# Side-chain edits in a minibinder against a ThiS family protein

A tyrosine stood out at this site on a ThiS family protein, sitting on a strand with charged side chains on one hand and a patch of leucines and methionines on the other. Facing it was a helical minibinder of 73 residues. Nothing here was measured experimentally: the structures and the effects on binding are all computational predictions.

Target sequence: MIKVKLYAEYRDMLGKNEIDVPCEQMTFKEIIEYISSNYKKEFLNAAIQNGKINEYMLAMVDDKMIMSIEETIKSGEILKILATAHGG

Starting binder sequence: SQAERIARRIFRGVLSMPFDSKEDVLDAHGFARVVFQYYVAETGKGPDSPVGRLYARVLRRKAELVREFDAQQ

In silico complex, binder last:
């Protein structure tokens, strides 16, 4: 089980503080696609643009930033996703 | 550098965010701390840099918000 914690605008968009993803391992991209398919289709384009993590999103696992959509997250880990305010 | 762009964006975002609870304030500060550690590791710069001074503003705002929520008990 991968747990996804949502903050700020993503919490509002999905109507949830957290989502459980029932898998042994997924890439960041696969997790985003799972959430989009099962909760809200608009989330995919909010999280990933042009094969890259949206510039206004901060994604972290175990105090390390997720920098690529291809990074893997494993069962038992917690993925934290924060939407920041529109930058300057 | 990429680390500088990320840090500035995150710190400015955290400074402008509304917060509904003390827990959210603490969580956002946790993100900012990790981002600053990433910035230091990638650039070798520290608290005396422009980004470091911006992070100092984030820390001061956190302290203000924590005091405000604590006063509402």
């Amino acid at each position: 089980m991968i747990k996804v914690k949502l903050y700020a605008e993503y919490r509002d968009m999905l109507g949830k503080n957290e989502i459980d993803v029932p898998c042994e391992q997924m890439t960041f991209k696969e997790i985003i696609e799972y959430i989009s398919s099962n909760y809200k289709k608009e989330f995919l384009n909010a999280a990933i643009q042009n094969g890259k993590i949206n510039e206004y999103m901060l994604a972290m696992v175990d105090d390390k930033m997720i920098m690529s959509i291809e990074e893997t997250i494993k069962s038992g880990e917690i993925l934290k996703i924060l939407a920041t305010a529109h930058g300057g | 550098s990429q680390a500088e762009r990320i840090a500035r964006r995150i710190f400015r975002g955290v400074l402008s965010m509304p917060f509904d609870s003390k827990e959210d304030v603490l969580d956002a500060h946790g993100f900012a701390r990790v981002v600053f550690q990433y910035y230091v590791a990638e650039t070798g710069k520290g608290p005396d840099s422009p980004v470091g001074r911006l992070y100092a503003r984030v820390l001061r705002r956190k302290a203000e918000l924590v005091r405000e929520f604590d006063a509402q008990q």

In the starting model, the binder's first helix lay against target Glu55, Tyr56, Leu58 and Met65. Its second helix ran from target Arg11 past that tyrosine, Tyr7, and across Leu58, Met60 and Leu82. Each step below was made on, and compared with, the best design up to that point, called the parent sequence.

## Step 1: F31M

According to the prediction, F31M made the binder far better at holding the target. Binder Phe31, in the second helix, had rested against target Tyr7, Leu58, Met60, Lys80 and Leu82, and methionine met the same residues. The contacts alone therefore did not explain the gain, although a flexible chain may have fitted this surface more comfortably than a rigid ring. F31M was carried forward.

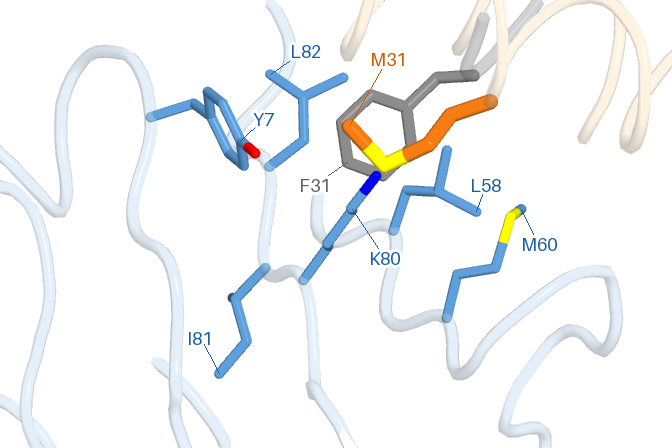
F31M, with the old side chain in gray, the new one in orange, and target Tyr7, Leu58, Met60, Lys80 and Leu82 in blue. Each close-up shows one of several predicted models, with close polar atoms joined by dashes; a bond that most other predictions lack is treated as absent in the text.

## Step 2: D27R and V34I

The variant with D27R and V34I was expected to bind far less tightly than the parent sequence. In the parent's second helix, Asp27 formed salt bridges with target Lys5 and Lys80 and a hydrogen bond with Tyr7, while binder Val34 lay against target Met60 and Asp63. The variant could not be placed reliably on the target. An arginine facing the lysines was the likelier culprit, but neither edit was tried alone, and both were dropped.

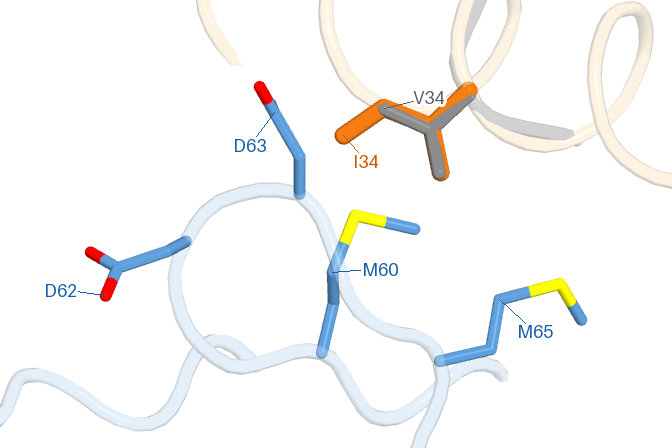
V34I near target Met60, Asp63 and Met65, with the variant laid onto the parent's pose.

## Step 3: E23F

Once the binder acquired E23F, the modelled complex was less stable. Binder Glu23, in the second helix, had paired with target Lys5, whereas phenylalanine found no lasting partner. Nearby, binder Asp27 also lost its bridge to Lys5, and binder Asp24 its contact with target Tyr7, so the cost may have come from unsettling these neighbours. The edit was not kept.

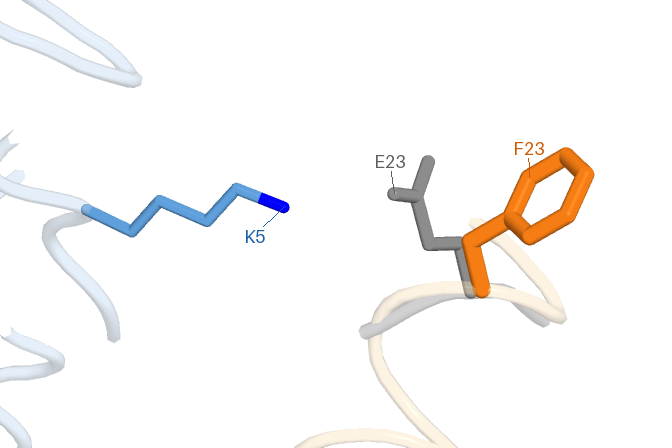
E23F beside target Lys5.

## Step 4: D27G

With D27G, the predicted association seemed to deteriorate. Glycine only grazed target Tyr7, giving up the aspartate's hydrogen bond to it and the bridges to Lys5 and Lys80. Binder Asp24 also came away from Tyr7, while binder Met17 gained contact with target Ala8. The result suggested that a carboxylate suited this spot between lysines and a hydroxyl, and Asp27 stayed.

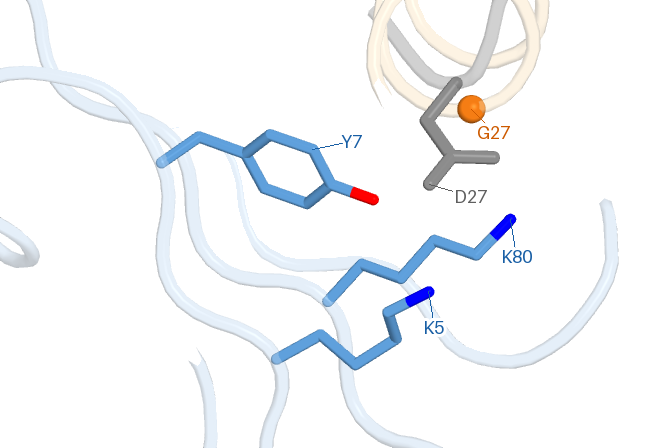
D27G with target Lys5, Tyr7 and Lys80.

## Step 5: V34G

By the prediction, V34G left the binder no better or worse at holding the target. Valine had leaned on target Met60 and Asp63, which glycine hardly reached. That packing apparently contributed little, even though it lay within the interface. The parent sequence was unchanged.

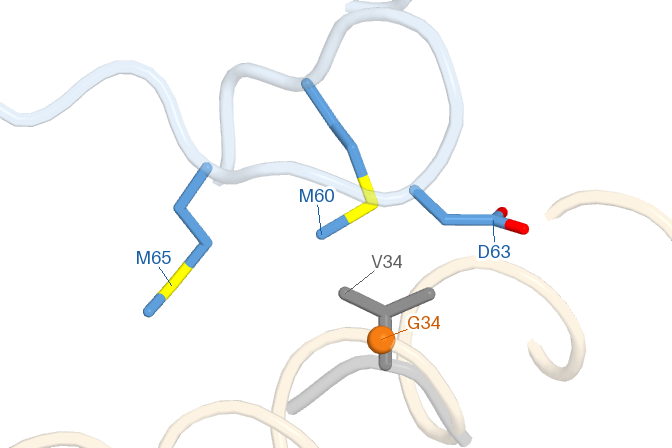
V34G with target Met60, Asp63 and Met65.

## Step 6: G13R and A28V

The variant with G13R and A28V was predicted to bind far more tightly than the parent sequence. In the first helix, Gly13 had only skimmed target Thr84 and Ala85; arginine lay along Thr84 and formed a salt bridge with target Glu9. In the second helix, Ala28 had lacked a consistent partner, and the larger valine reached target Tyr7. Binder Arg9 also shifted from target Glu55 to Thr84, and binder Met31 lost contact with Tyr7.

Nonpolar cover for the tyrosine, the new charge pair or a helix steadied by replacing glycine could each have helped, and this step did not separate them. Both edits were carried forward.

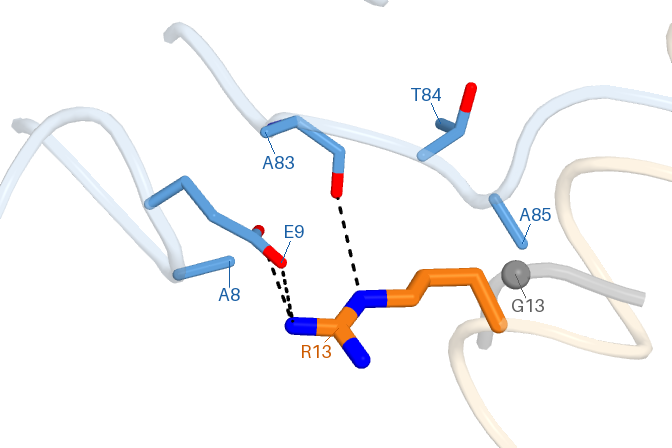
G13R with target Glu9, Thr84 and Ala85.

## Step 7: R13S

When the binder acquired R13S, the computed complex was about as stable as before. Serine lost the bridge to target Glu9, but stayed against Thr84 and hydrogen-bonded to the backbone of Ala85. The bridge thus looked dispensable or replaceable, and the previous gain may have owed more to binder Val28 or to removing the glycine. Arg13 remained in the parent sequence.

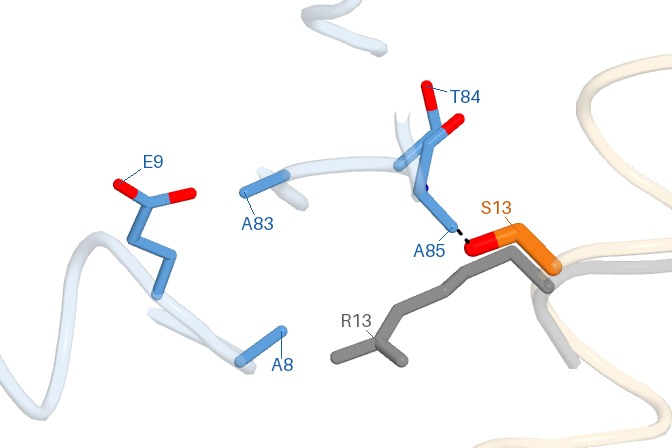
R13S with target Glu9, Thr84 and Ala85.

## Step 8: M17L

With M17L, the modelled association seemed to hold. Met17, in the loop between the binder's helices, had rested on target Leu82, whereas the shorter leucine only brushed Leu82 and Ala8. Binder Asp20 also lost its salt bridge to target Arg11. Neither loop contact appeared to bear much load, and the edit was not adopted.

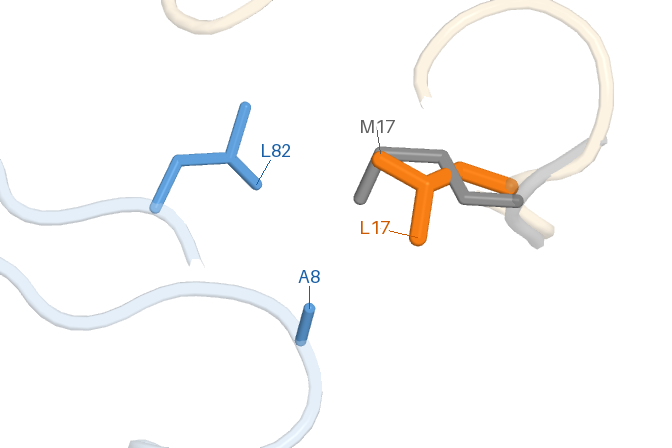
M17L with target Ala8 and Leu82.

## Step 9: Q2R and M17L

According to the prediction, Q2R and M17L together made no real difference to the binder's grip. Gln2, at the start of the first helix, had no regular partner, and arginine scarcely reached target Met67. Binder Leu17 again grazed target Ala8 and Leu82, while binder Met31 regained target Tyr7. Such light contacts probably offered little, and neither edit was kept.

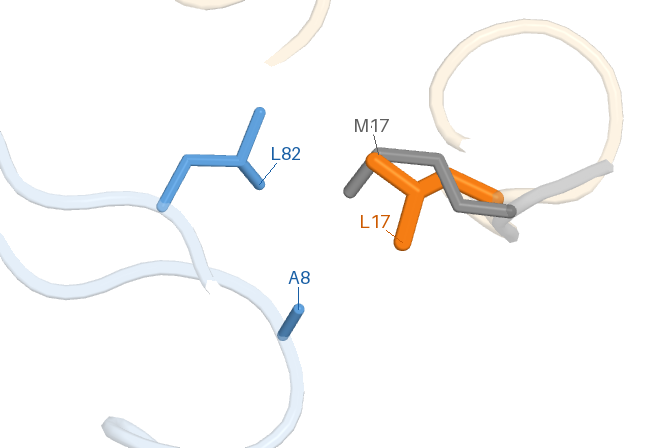
M17L in the double variant, with target Ala8 and Leu82.

## Step 10: R12M and Y38Q

The variant with R12M and Y38Q was expected to bind about as well as the parent sequence. Neither arginine nor methionine at position 12, in the first helix, engaged the target consistently here. In the second helix, glutamine lay against target Met65 as Tyr38 had, suggesting that this contact needed no aromatic ring. Binder Arg9 gained a hydrogen bond to target Thr84, but the parent sequence stood.

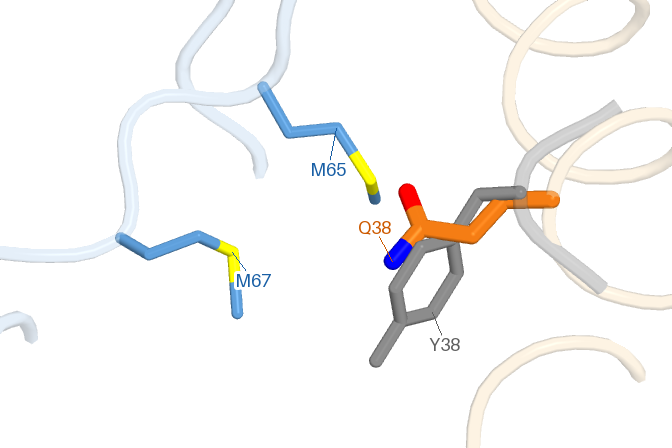
Y38Q with target Met65 and Met67.

## Step 11: D24A and D27K

Once the binder acquired D24A and D27K, the complex was predicted to be far less stable. These second-helix edits removed Asp24, which bridged to target Arg11, and put a positive charge where Asp27 had met target Lys5, Lys80 and Tyr7. No trustworthy bound arrangement emerged, so there were no new contacts to read. Lost attraction and added repulsion were a plausible explanation, echoing D27R. Both edits were discarded.

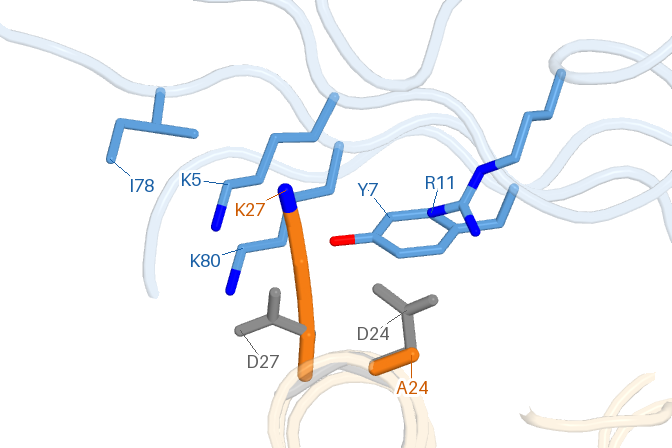
D24A and D27K near target Lys5, Tyr7, Arg11 and Lys80, with the variant laid onto the parent's pose.

## Step 12: D24Y

With D24Y, the computed association seemed to weaken. The new tyrosine lay against target Tyr7 and Arg11 and hydrogen-bonded to the backbone of Ala8, but could not reproduce the aspartate's salt bridge to Arg11. Binder Glu23 also lost target Lys5, and binder Met31 traded target Leu58 for Tyr7. The added packing apparently did not repay these losses, and Asp24 stayed.

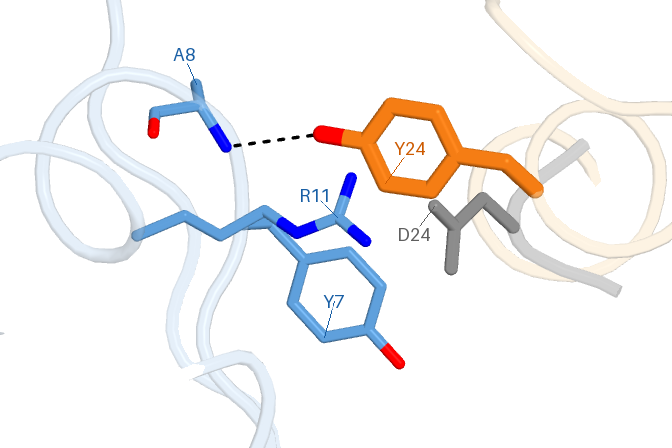
D24Y with target Tyr7, Ala8 and Arg11.

## Step 13: M31Y

By the prediction, M31Y made the binder far worse at holding the target. Methionine in this parent met target Leu58, Met60 and Lys80; tyrosine kept Leu58 and Met60 but exchanged Lys80 for Leu82. Binder Arg9 also lost target Thr84. These modest shifts hardly explained so large a drop, but phenylalanine too had fared far worse than methionine, suggesting that a bulky ring fitted poorly here. Met31 was retained.

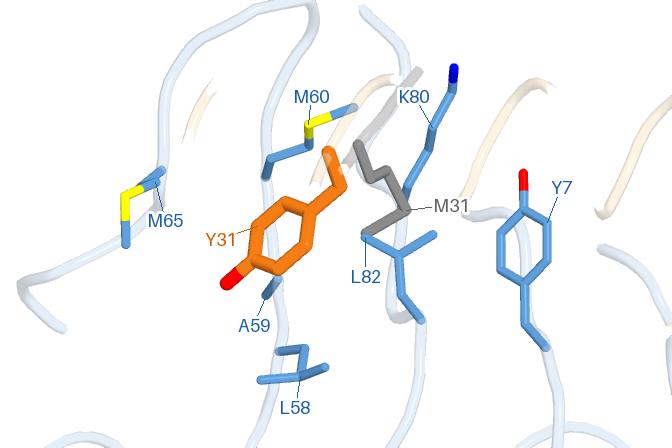
M31Y with target Tyr7, Leu58, Met60, Lys80 and Leu82.

## Step 14: I10T

The I10T variant was predicted to bind more tightly than the parent sequence. Ile10, in the first helix, had pressed against target Leu58, whereas the smaller threonine only brushed Leu58, Leu82 and Thr84. Meanwhile binder Ile6 gained contact with target Met65, and binder Arg9 left Thr84 to recover its salt bridge with target Glu55. Less bulk may have let the helix settle more favorably. I10T was carried forward.

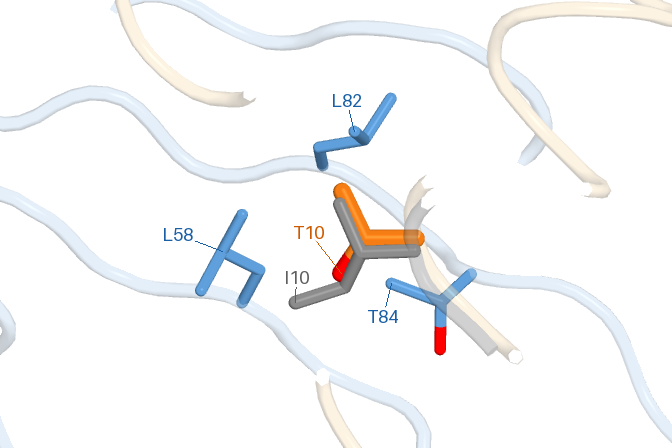
I10T with target Leu58, Leu82 and Thr84.

## Step 15: Q2W

When the binder acquired Q2W, the modelled complex stayed about as stable. Glutamine had just reached target Met67, while tryptophan lay against target Glu55. Binder Arg13 and Tyr38 also picked up target Leu82 and Met67, respectively. The extra contacts brought no evident benefit, consistent with a peripheral position, and the edit was not kept.

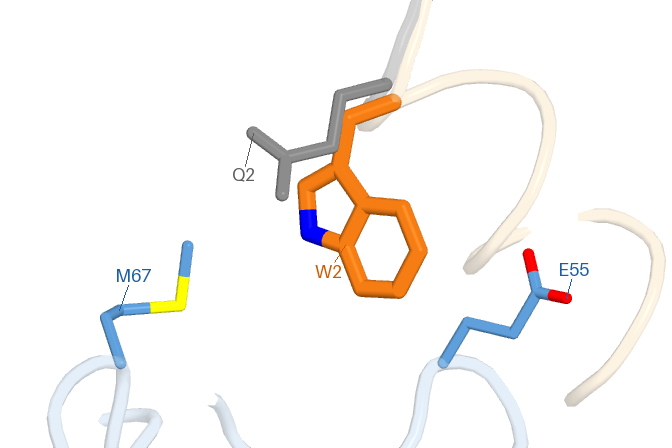
Q2W with target Glu55 and Met67.

## Step 16: E23V

With E23V, the predicted association seemed to hold. Valine gave up the salt bridge to target Lys5 and found nothing in its place. Since phenylalanine had removed the same bridge, the penalty for E23F more likely came from the ring or its effect on binder Asp24 and Asp27. The parent sequence kept Glu23.

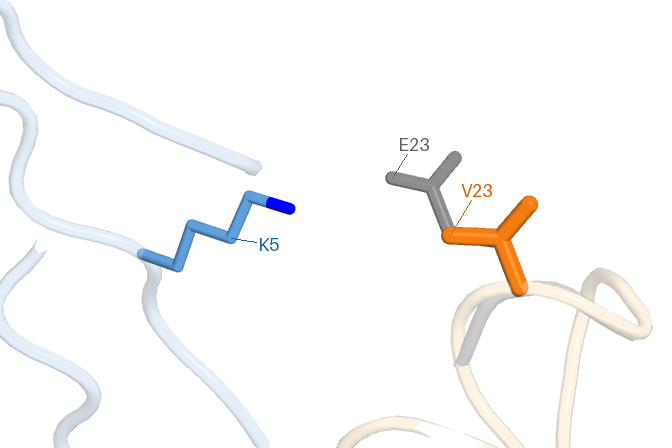
E23V beside target Lys5.

## Step 17: D24A and D27L

According to the prediction, D24A and D27L made the binder far worse at holding the target. They removed the carboxylates that had engaged target Arg11, Lys5, Lys80 and Tyr7, and the variant's position on the target was left uncertain. Leucine is uncharged, so the failure did not require a positive residue at position 27; making both aspartates nonpolar was enough. Neither edit was kept.

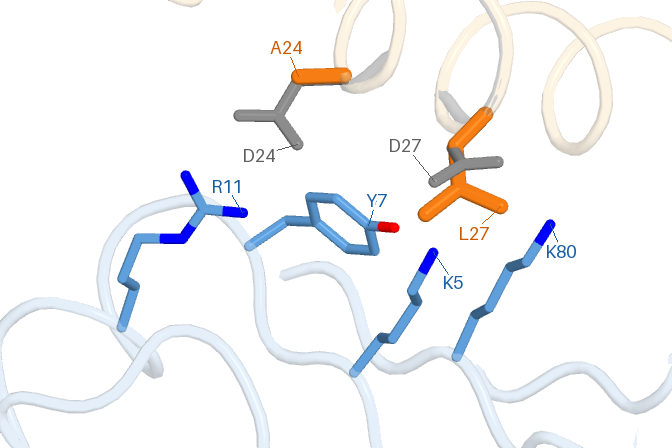
D24A and D27L near target Lys5, Tyr7, Arg11 and Lys80, with the variant laid onto the parent's pose.

## The best design and what the target favored

Best sequence overall: SQAERIARRTFRRVLSMPFDSKEDVLDVHGMARVVFQYYVAETGKGPDSPVGRLYARVLRRKAELVREFDAQQ

This design carried I10T, G13R, A28V and F31M. It was predicted to bind far better than the starting sequence, and its interface was modelled with confidence.

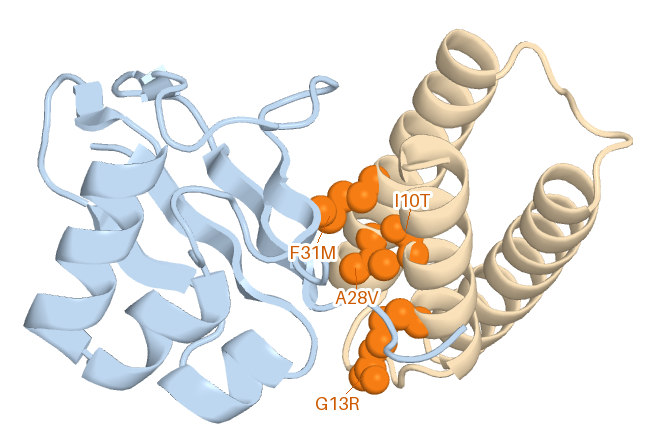
The whole final complex, with the target in pale blue, the binder in pale orange and the side chains that differ from the start as orange spheres.

The predictions favored a second helix with an acidic stretch followed by a nonpolar one. Binder Asp24 answered target Arg11, and binder Asp27 answered target Lys5, Lys80 and Tyr7. Further along, a flexible methionine at position 31 suited the target patch around Leu58, Met60 and Leu82. Valine at 28, against target Tyr7, was favored together with arginine or serine at 13, near target Thr84. At position 10, threonine was preferred to the larger isoleucine.

Binder positions 2, 12, 17, 34 and 38 tolerated the replacements seen in the neutral steps, and position 23 accepted valine. The predictions argued against aromatic rings at 23, 24 and 31, against glycine at 27, and above all against combinations that set positive or nonpolar side chains where the aspartates had faced the target's basic residues.